# Designing a minibinder for an archaeal Mrr domain

A tryptophan ends the target chain, just past a strand that also carries a tyrosine and another tryptophan. The target is a type IV restriction endonuclease Mrr domain-containing protein from Candidatus Aenigmatarchaeota archaeon, and the binder has 80 residues.

Target sequence: MVNLYRRGRIGEKKVANYLKEKGFKIVRRSKGSRGPYDIYARKGENKYYIQVKTGSARATSKEIRRLRSVAKKRGGVAVVIHRDKGKHKWKYLGHW

Starting binder: GLRFKLPNFDAELVLDKEDGKIVGFNLSIDEEFKASEVLKEIKKQMKEAGVSKKERKRVIKKLKSILKDLQGGENINVDD

Predicted structure:
């Protein structure tokens, strides 16, 4: 059986590398699922609080609310990045 | 909310029912998108939905900044 925890962390690393290639500065990667985001990154004037989802996984309403809350509190952008079959989709949840 | 899509872009803008202000958005962007087309369509949809000029400018400014980050820092020209 493939370890789902290990698979999720591999996906996070791949997304972090993707972001570095696009010029983002990766400030922090959360360990496991402990916080409201998986990746904290910066680029330009923006702070990004990013949750990574792979394959069929989707962010729950609770996860999105927690992500928006931290982004609003810290003045950043909440982002869910979905990686599937090597493709990335960007979802944005503003803090307005 | 207000929903629309382009070949490489889906969006939903969340409006406050009491004052019509945009309180959030959910965007889905494929890796291959044209920021000017995305912003032009969002602006059009907000205008058709009756979103105030002040709110449209606020939303476009923020989205333009985010989309610029995604495209590696290229300038994005969007007419008002």
């Amino acid at each position: 059986m493939v370890n789902l925890y290990r698979r999720g962390r591999i996906g996070e690393k791949k997304v972090a590398n993707y972001l570095k290639e696009k010029g983002f500065k990766i400030v922090r990667r959360s360990k496991g699922s402990r916080g409201p985001y998986d990746i904290y990154a910066r680029k330009g004037e923006n702070k990004y609080y990013i949750q990574v989802k792979t394959g069929s996984a989707r962010a729950t309403s609770k996860e999105i609310r927690r992500l928006r809350s931290v982004a609003k509190k810290r003045g950043g952008v909440a982002v869910v990045i979905h990686r599937d079959k090597g493709k990335h989709k960007w979802k944005y949840l503003g803090h307005w | 909310g207000l929903r629309f899509k382009l070949p490489n872009f889906d969006a939903e803008l969340v409006l406050d029912k009491e004052d019509g202000k945009i309180v959030g958005f959910n965007l889905s962007i494929d890796e291959e998108f044209k920021a000017s087309e995305v912003l032009k369509e969002i602006k059009k949809q907000m205008k058709e939905a009756g979103v105030s000029k002040k709110e449209r400018k606020r939303v476009i400014k923020k989205l333009k900044s985010i989309l610029k980050d995604l495209q590696g820092g290229e300038n994005i020209n969007v007419d008002d």

All structures and binding outcomes here are computed, and none has been checked by experiment.

At the outset, the binder's third strand pairs with the target strand bearing W90 and Y92, while its second helix reaches from the target's W96 to N46 and Y48. Every mutation is in the binder, and each mutant is compared with the working design, the best so far.

## The ends of the third strand

Problem: What does I22L+R58Y do, in the third strand and second helix?

Solution: Predicted affinity is essentially unchanged. Both positions still rest against the target's W96. Binder L22 adds a backbone hydrogen bond to it, while binder N26 leaves the target's L93. The starting design stays.

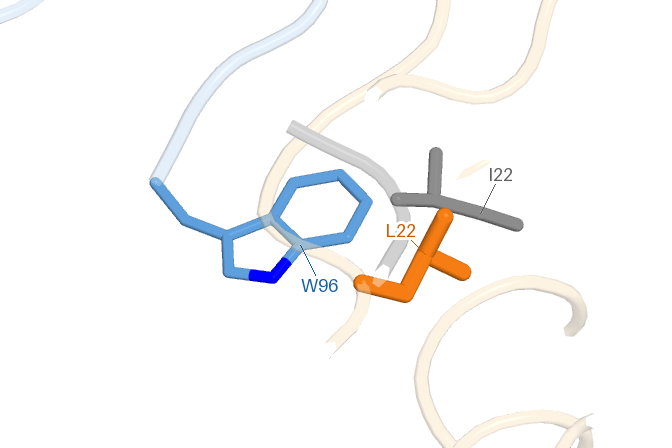
I22L beside target W96, with the old side chain gray, the new one orange and target residues blue. Here and below, any dashes link polar atoms that lie close in one sampled model; the text goes by what most predictions agree on, which may be fewer bonds.

Problem: What follows from E31D, which shortens an acid in the loop after the strand?

Solution: Predicted affinity increases. The glutamate hydrogen-bonded to the target's H88 and lay against it. The aspartate stays there, pairs backbone to backbone with H88 and hydrogen-bonds to the target's Y18. The shorter side chain may let the loop settle closer. E31D joins the working design.

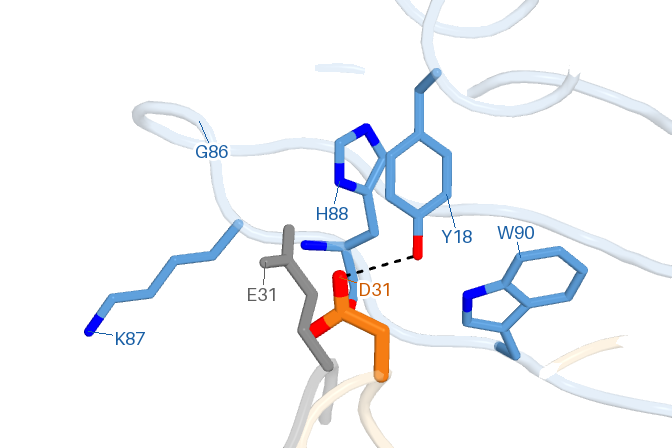
E31D among target Y18, H88 and W90.

Problem: How does I29L fare, late in the strand?

Solution: The mutation decreases predicted affinity. Leucine keeps the backbone bond to the target's W90 but loses isoleucine's contact with Y92, which binder L70 now touches. That lost contact need not be the cause, and isoleucine stays.

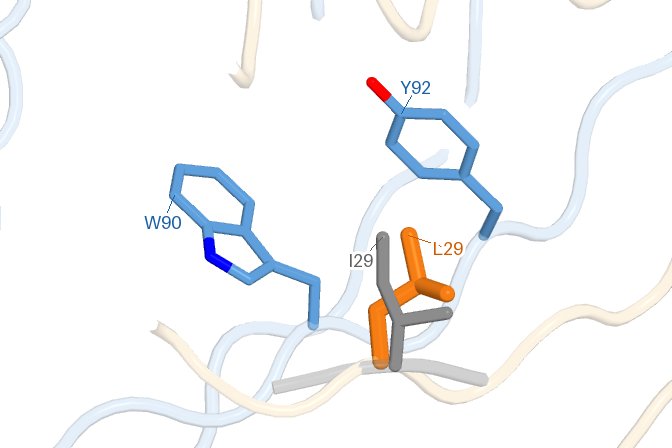
I29L near target W90 and Y92.

## Where strand and helix face the aromatic rings

Problem: What happens with F25W, a larger ring in mid-strand?

Solution: Predicted affinity decreases. Phenylalanine covers the target's Y92, G94 and W96, whereas tryptophan trades Y92 for H95. Glycine leaves room for a ring, but this one probably fits less well.

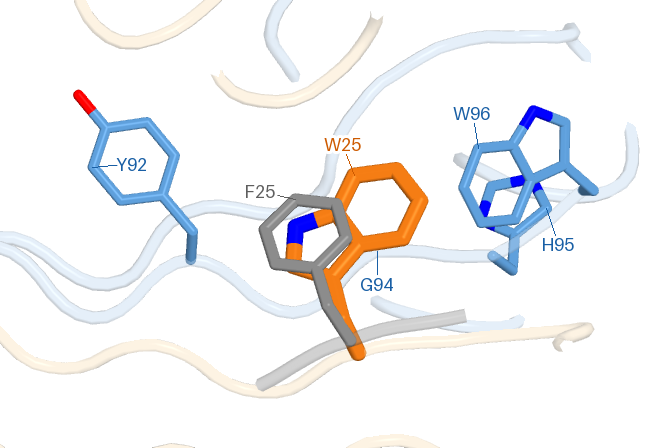
F25W with target Y92, G94, H95 and W96.

Problem: And L70P, in the second helix?

Solution: Here predicted affinity falls. In the working design, leucine touches only the target's W90. Proline also meets F24, Y48 and Y92 and makes a backbone hydrogen bond to K22. It lacks the amide hydrogen a helix uses, so distortion may outweigh these gains.

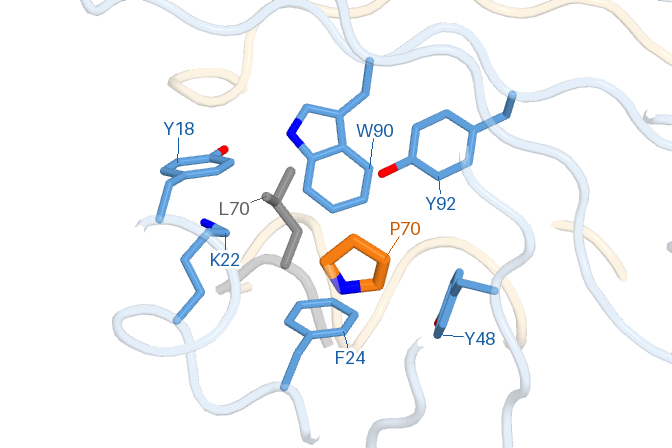
L70P amid target K22, F24, Y48, W90 and Y92.

Problem: What is the effect of F25I, replacing the ring with a branched chain?

Solution: A decrease in predicted affinity. The backbone bond to the target's G94 survives, but the side chain lets go of Y92 and G94, keeping only W96. Isoleucine seems unable to cover the same surface.

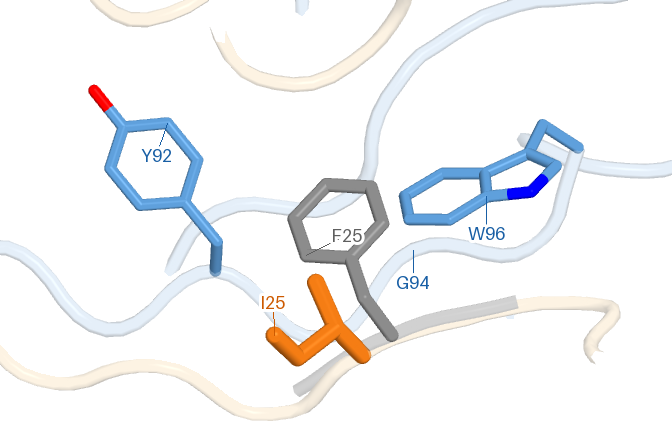
F25I beside target Y92, G94 and W96.

Problem: How does L70H compare at the helix position?

Solution: Predicted affinity rises. Histidine keeps leucine's contact with the target's W90, lies against Y92 and hydrogen-bonds to it, and makes a backbone bond to K22. Proline also reached Y92 and K22, so the advantage plausibly comes from a polar ring on an ordinary backbone. The working design now carries E31D+L70H.

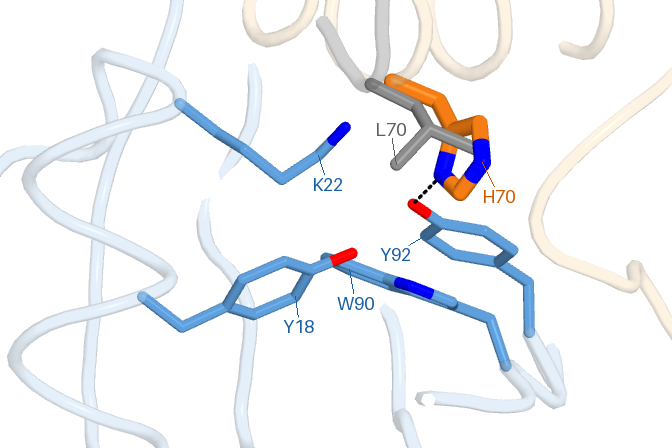
L70H with target K22, W90 and Y92.

## Along the paired strands

Problem: What does L27P do in the middle of the third strand?

Solution: Predicted affinity decreases sharply. Proline still touches the target's Y92, but leucine's backbone bond to it disappears, as do those from binder F25 to G94 and binder V23 to W96. Unable to donate a backbone hydrogen bond, proline appears to unzip the pairing. New contacts with the target's R68 and H95 do not compensate.

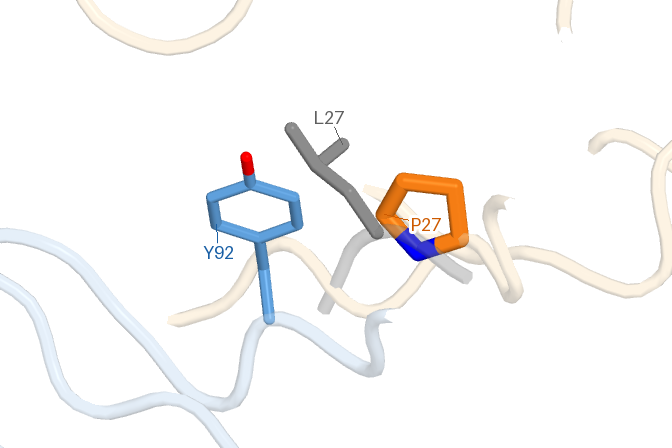
L27P against target Y92.

Problem: How does I29L fare now that the binder has H70?

Solution: Again, predicted affinity drops. Position 29 keeps both its bond to the target's W90 and its contact with Y92, but binder L27 loses its side-chain contact with Y92. The contacts offer no single explanation for both I29L results.

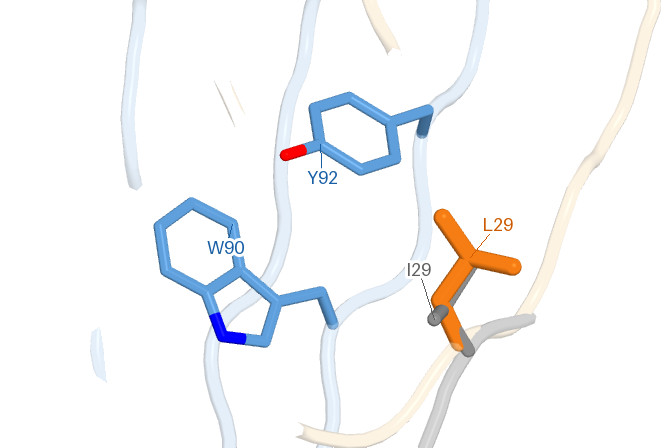
I29L alongside target W90 and Y92.

Problem: What about F25H, a smaller, polar ring?

Solution: The mutant has lower predicted affinity. Histidine preserves phenylalanine's contacts with the target's Y92, G94 and W96, although the hydrogen bond from binder K62 to the target's N46 is lost. Taken with the other substitutions here, this suggests that both shape and nonpolar character matter.

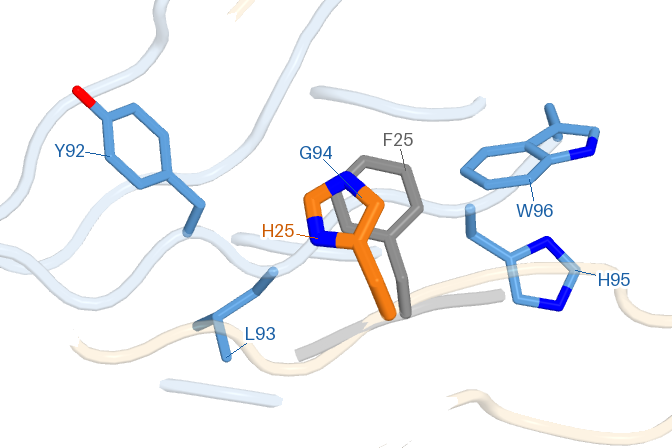
F25H facing target Y92, G94 and W96.

Problem: What comes of L27F, adding a ring in mid-strand?

Solution: Predicted affinity goes down. The backbone bond to the target's Y92 holds, but leucine's side-chain contact with it is gone. The rigid ring may not fit where leucine does.

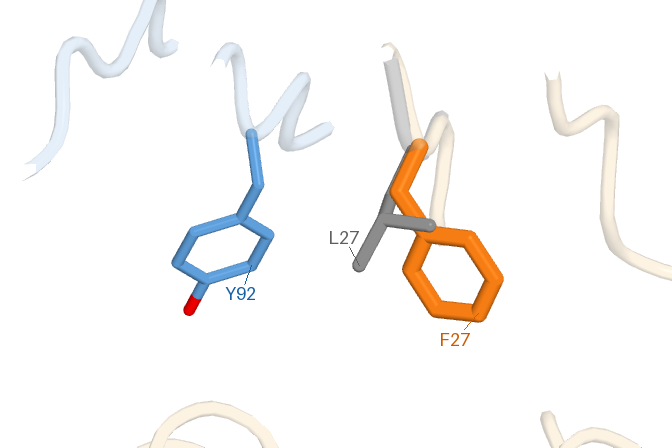
L27F near target Y92.

Problem: How does V23L turn out, early in the strand?

Solution: It lowers predicted affinity. Both residues pair with the backbone of the target's W96. Elsewhere, binder D31 gains a hydrogen bond to W90 and binder L27 slips off Y92. Valine's preference for strands may matter, but the local contacts give no answer.

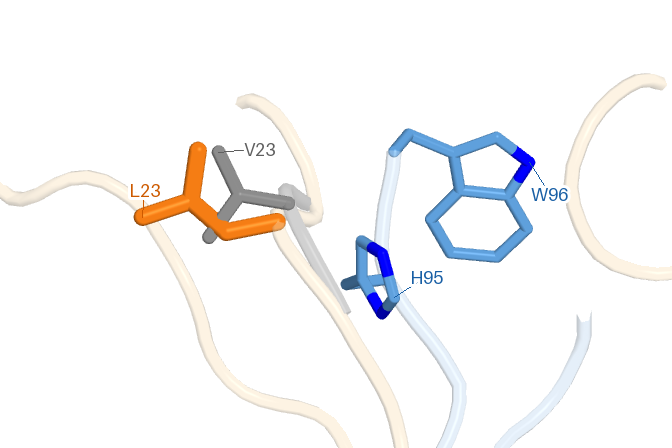
V23L beside target H95 and W96.

## The polar flanks

Problem: What does I66M+D69K do to the second helix?

Solution: The decrease in predicted affinity is large. Methionine keeps isoleucine's contacts with the target's V77 and Y92. Aspartate lay against the target's K43 and hydrogen-bonded to N46 and Y48; lysine leaves K43, merely touches N46 and bonds to Y48 through the backbone. Binder L27, R58 and K62 also lose contacts. Reversing the charge beside a target lysine is the likelier cause, though neither mutation is tested alone.

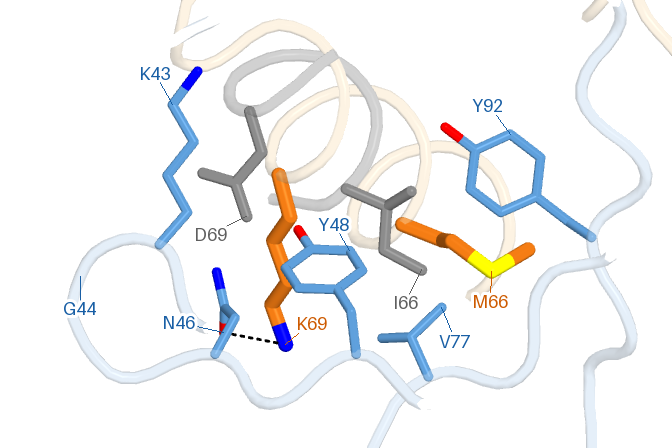
I66M+D69K among target K43, N46, Y48, V77 and Y92.

Problem: What results from D16E+I29L, in the second and third strands?

Solution: Predicted affinity increases. Aspartate had no steady target contact, while the longer glutamate forms a salt bridge with the target's R68, which binder N26 releases. L29 keeps isoleucine's contacts, and binder D31 adds hydrogen bonds to H88 and W90. Since I29L alone lowered predicted affinity in this same working design, D16E probably drives the gain, perhaps in concert with leucine. Both are carried forward.

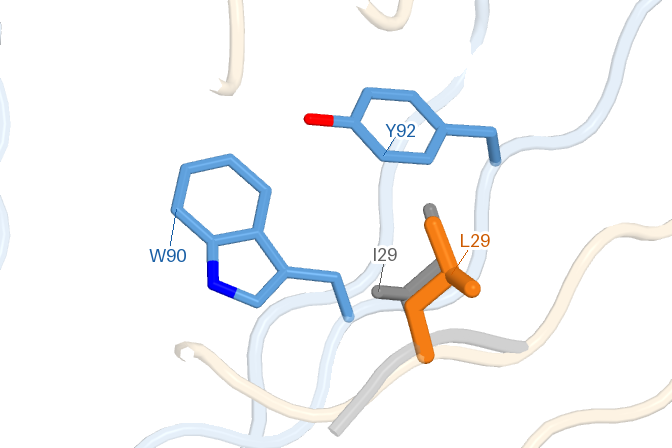
I29L with target W90 and Y92.

Problem: What does D30W do at the end of the third strand?

Solution: Predicted affinity holds about level. A salt bridge to the target's K89 gives way to a ring lying against K87, H88 and K89. The added surface may offset the lost charge pair, and aspartate stays.

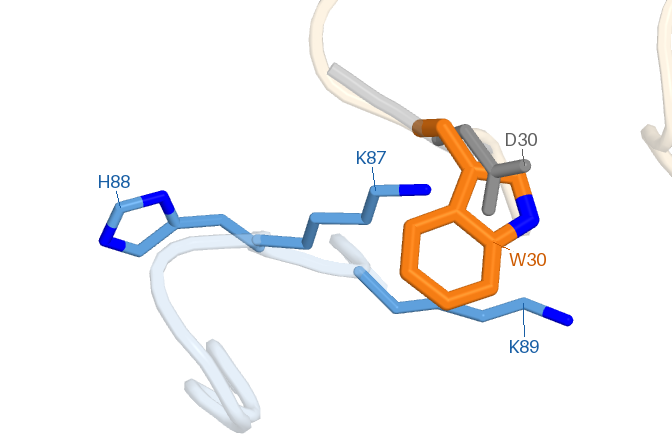
D30W beside target K87, H88 and K89.

Problem: What happens when L29A trims the neighboring side chain?

Solution: Predicted affinity hardly moves. Alanine keeps the backbone bond to the target's W90 but no longer reaches Y92, and binder D31 loses its backbone pairing with H88. Contact between position 29 and Y92 therefore seems dispensable here. The working design is unchanged.

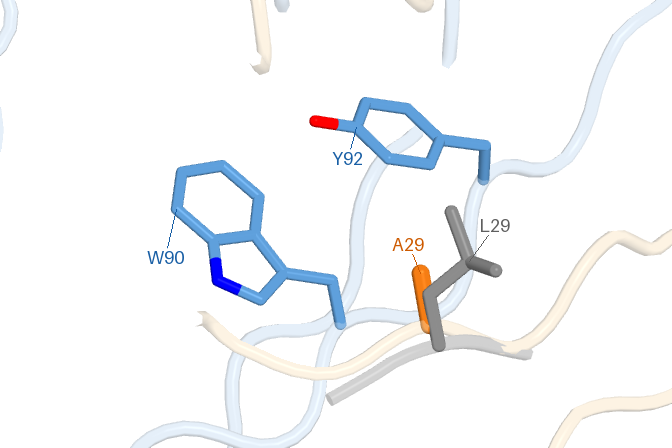
L29A near target W90 and Y92.

## The whole interface

The best design carries D16E+I29L+E31D+L70H. Its predicted affinity is far higher than at the start, and its interface is modelled with confidence.

Final binder: GLRFKLPNFDAELVLEKEDGKIVGFNLSLDDEFKASEVLKEIKKQMKEAGVSKKERKRVIKKLKSILKDHQGGENINVDD

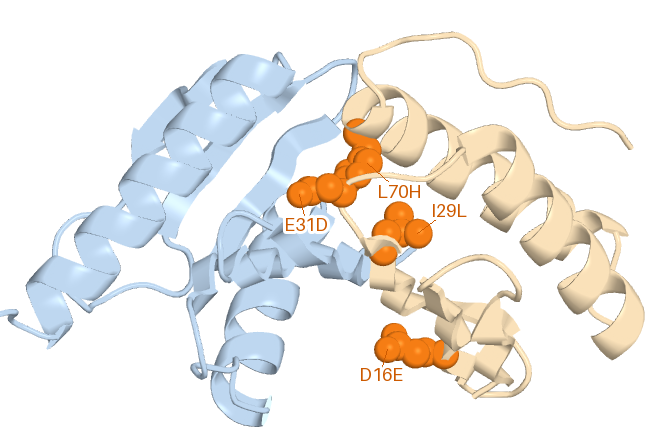
The final complex, with the target pale blue, the binder pale orange and side chains that differ from the start as orange spheres.

The predictions favor an unbroken binder strand whose positions 23, 25, 27 and 29 pair with the backbone of the target's W96, G94, Y92 and W90. They prefer valine at 23, phenylalanine at 25 and leucine at 27, while 29 tolerates alanine in the final design. In the helix, histidine at 70 suits the target's W90 and Y92, and I66 supplies nonpolar contact with V77 and Y92.

Around this core, the models favor acids: a short one at binder 31 by the target's H88 and Y18, probably a long one at 16 for R68, and probably the original aspartate at 69 by K43, N46 and Y48. They argue against proline at 27 or 70, larger side chains at 23, 25 or 27, isoleucine or histidine at 25, and the combination I66M+D69K.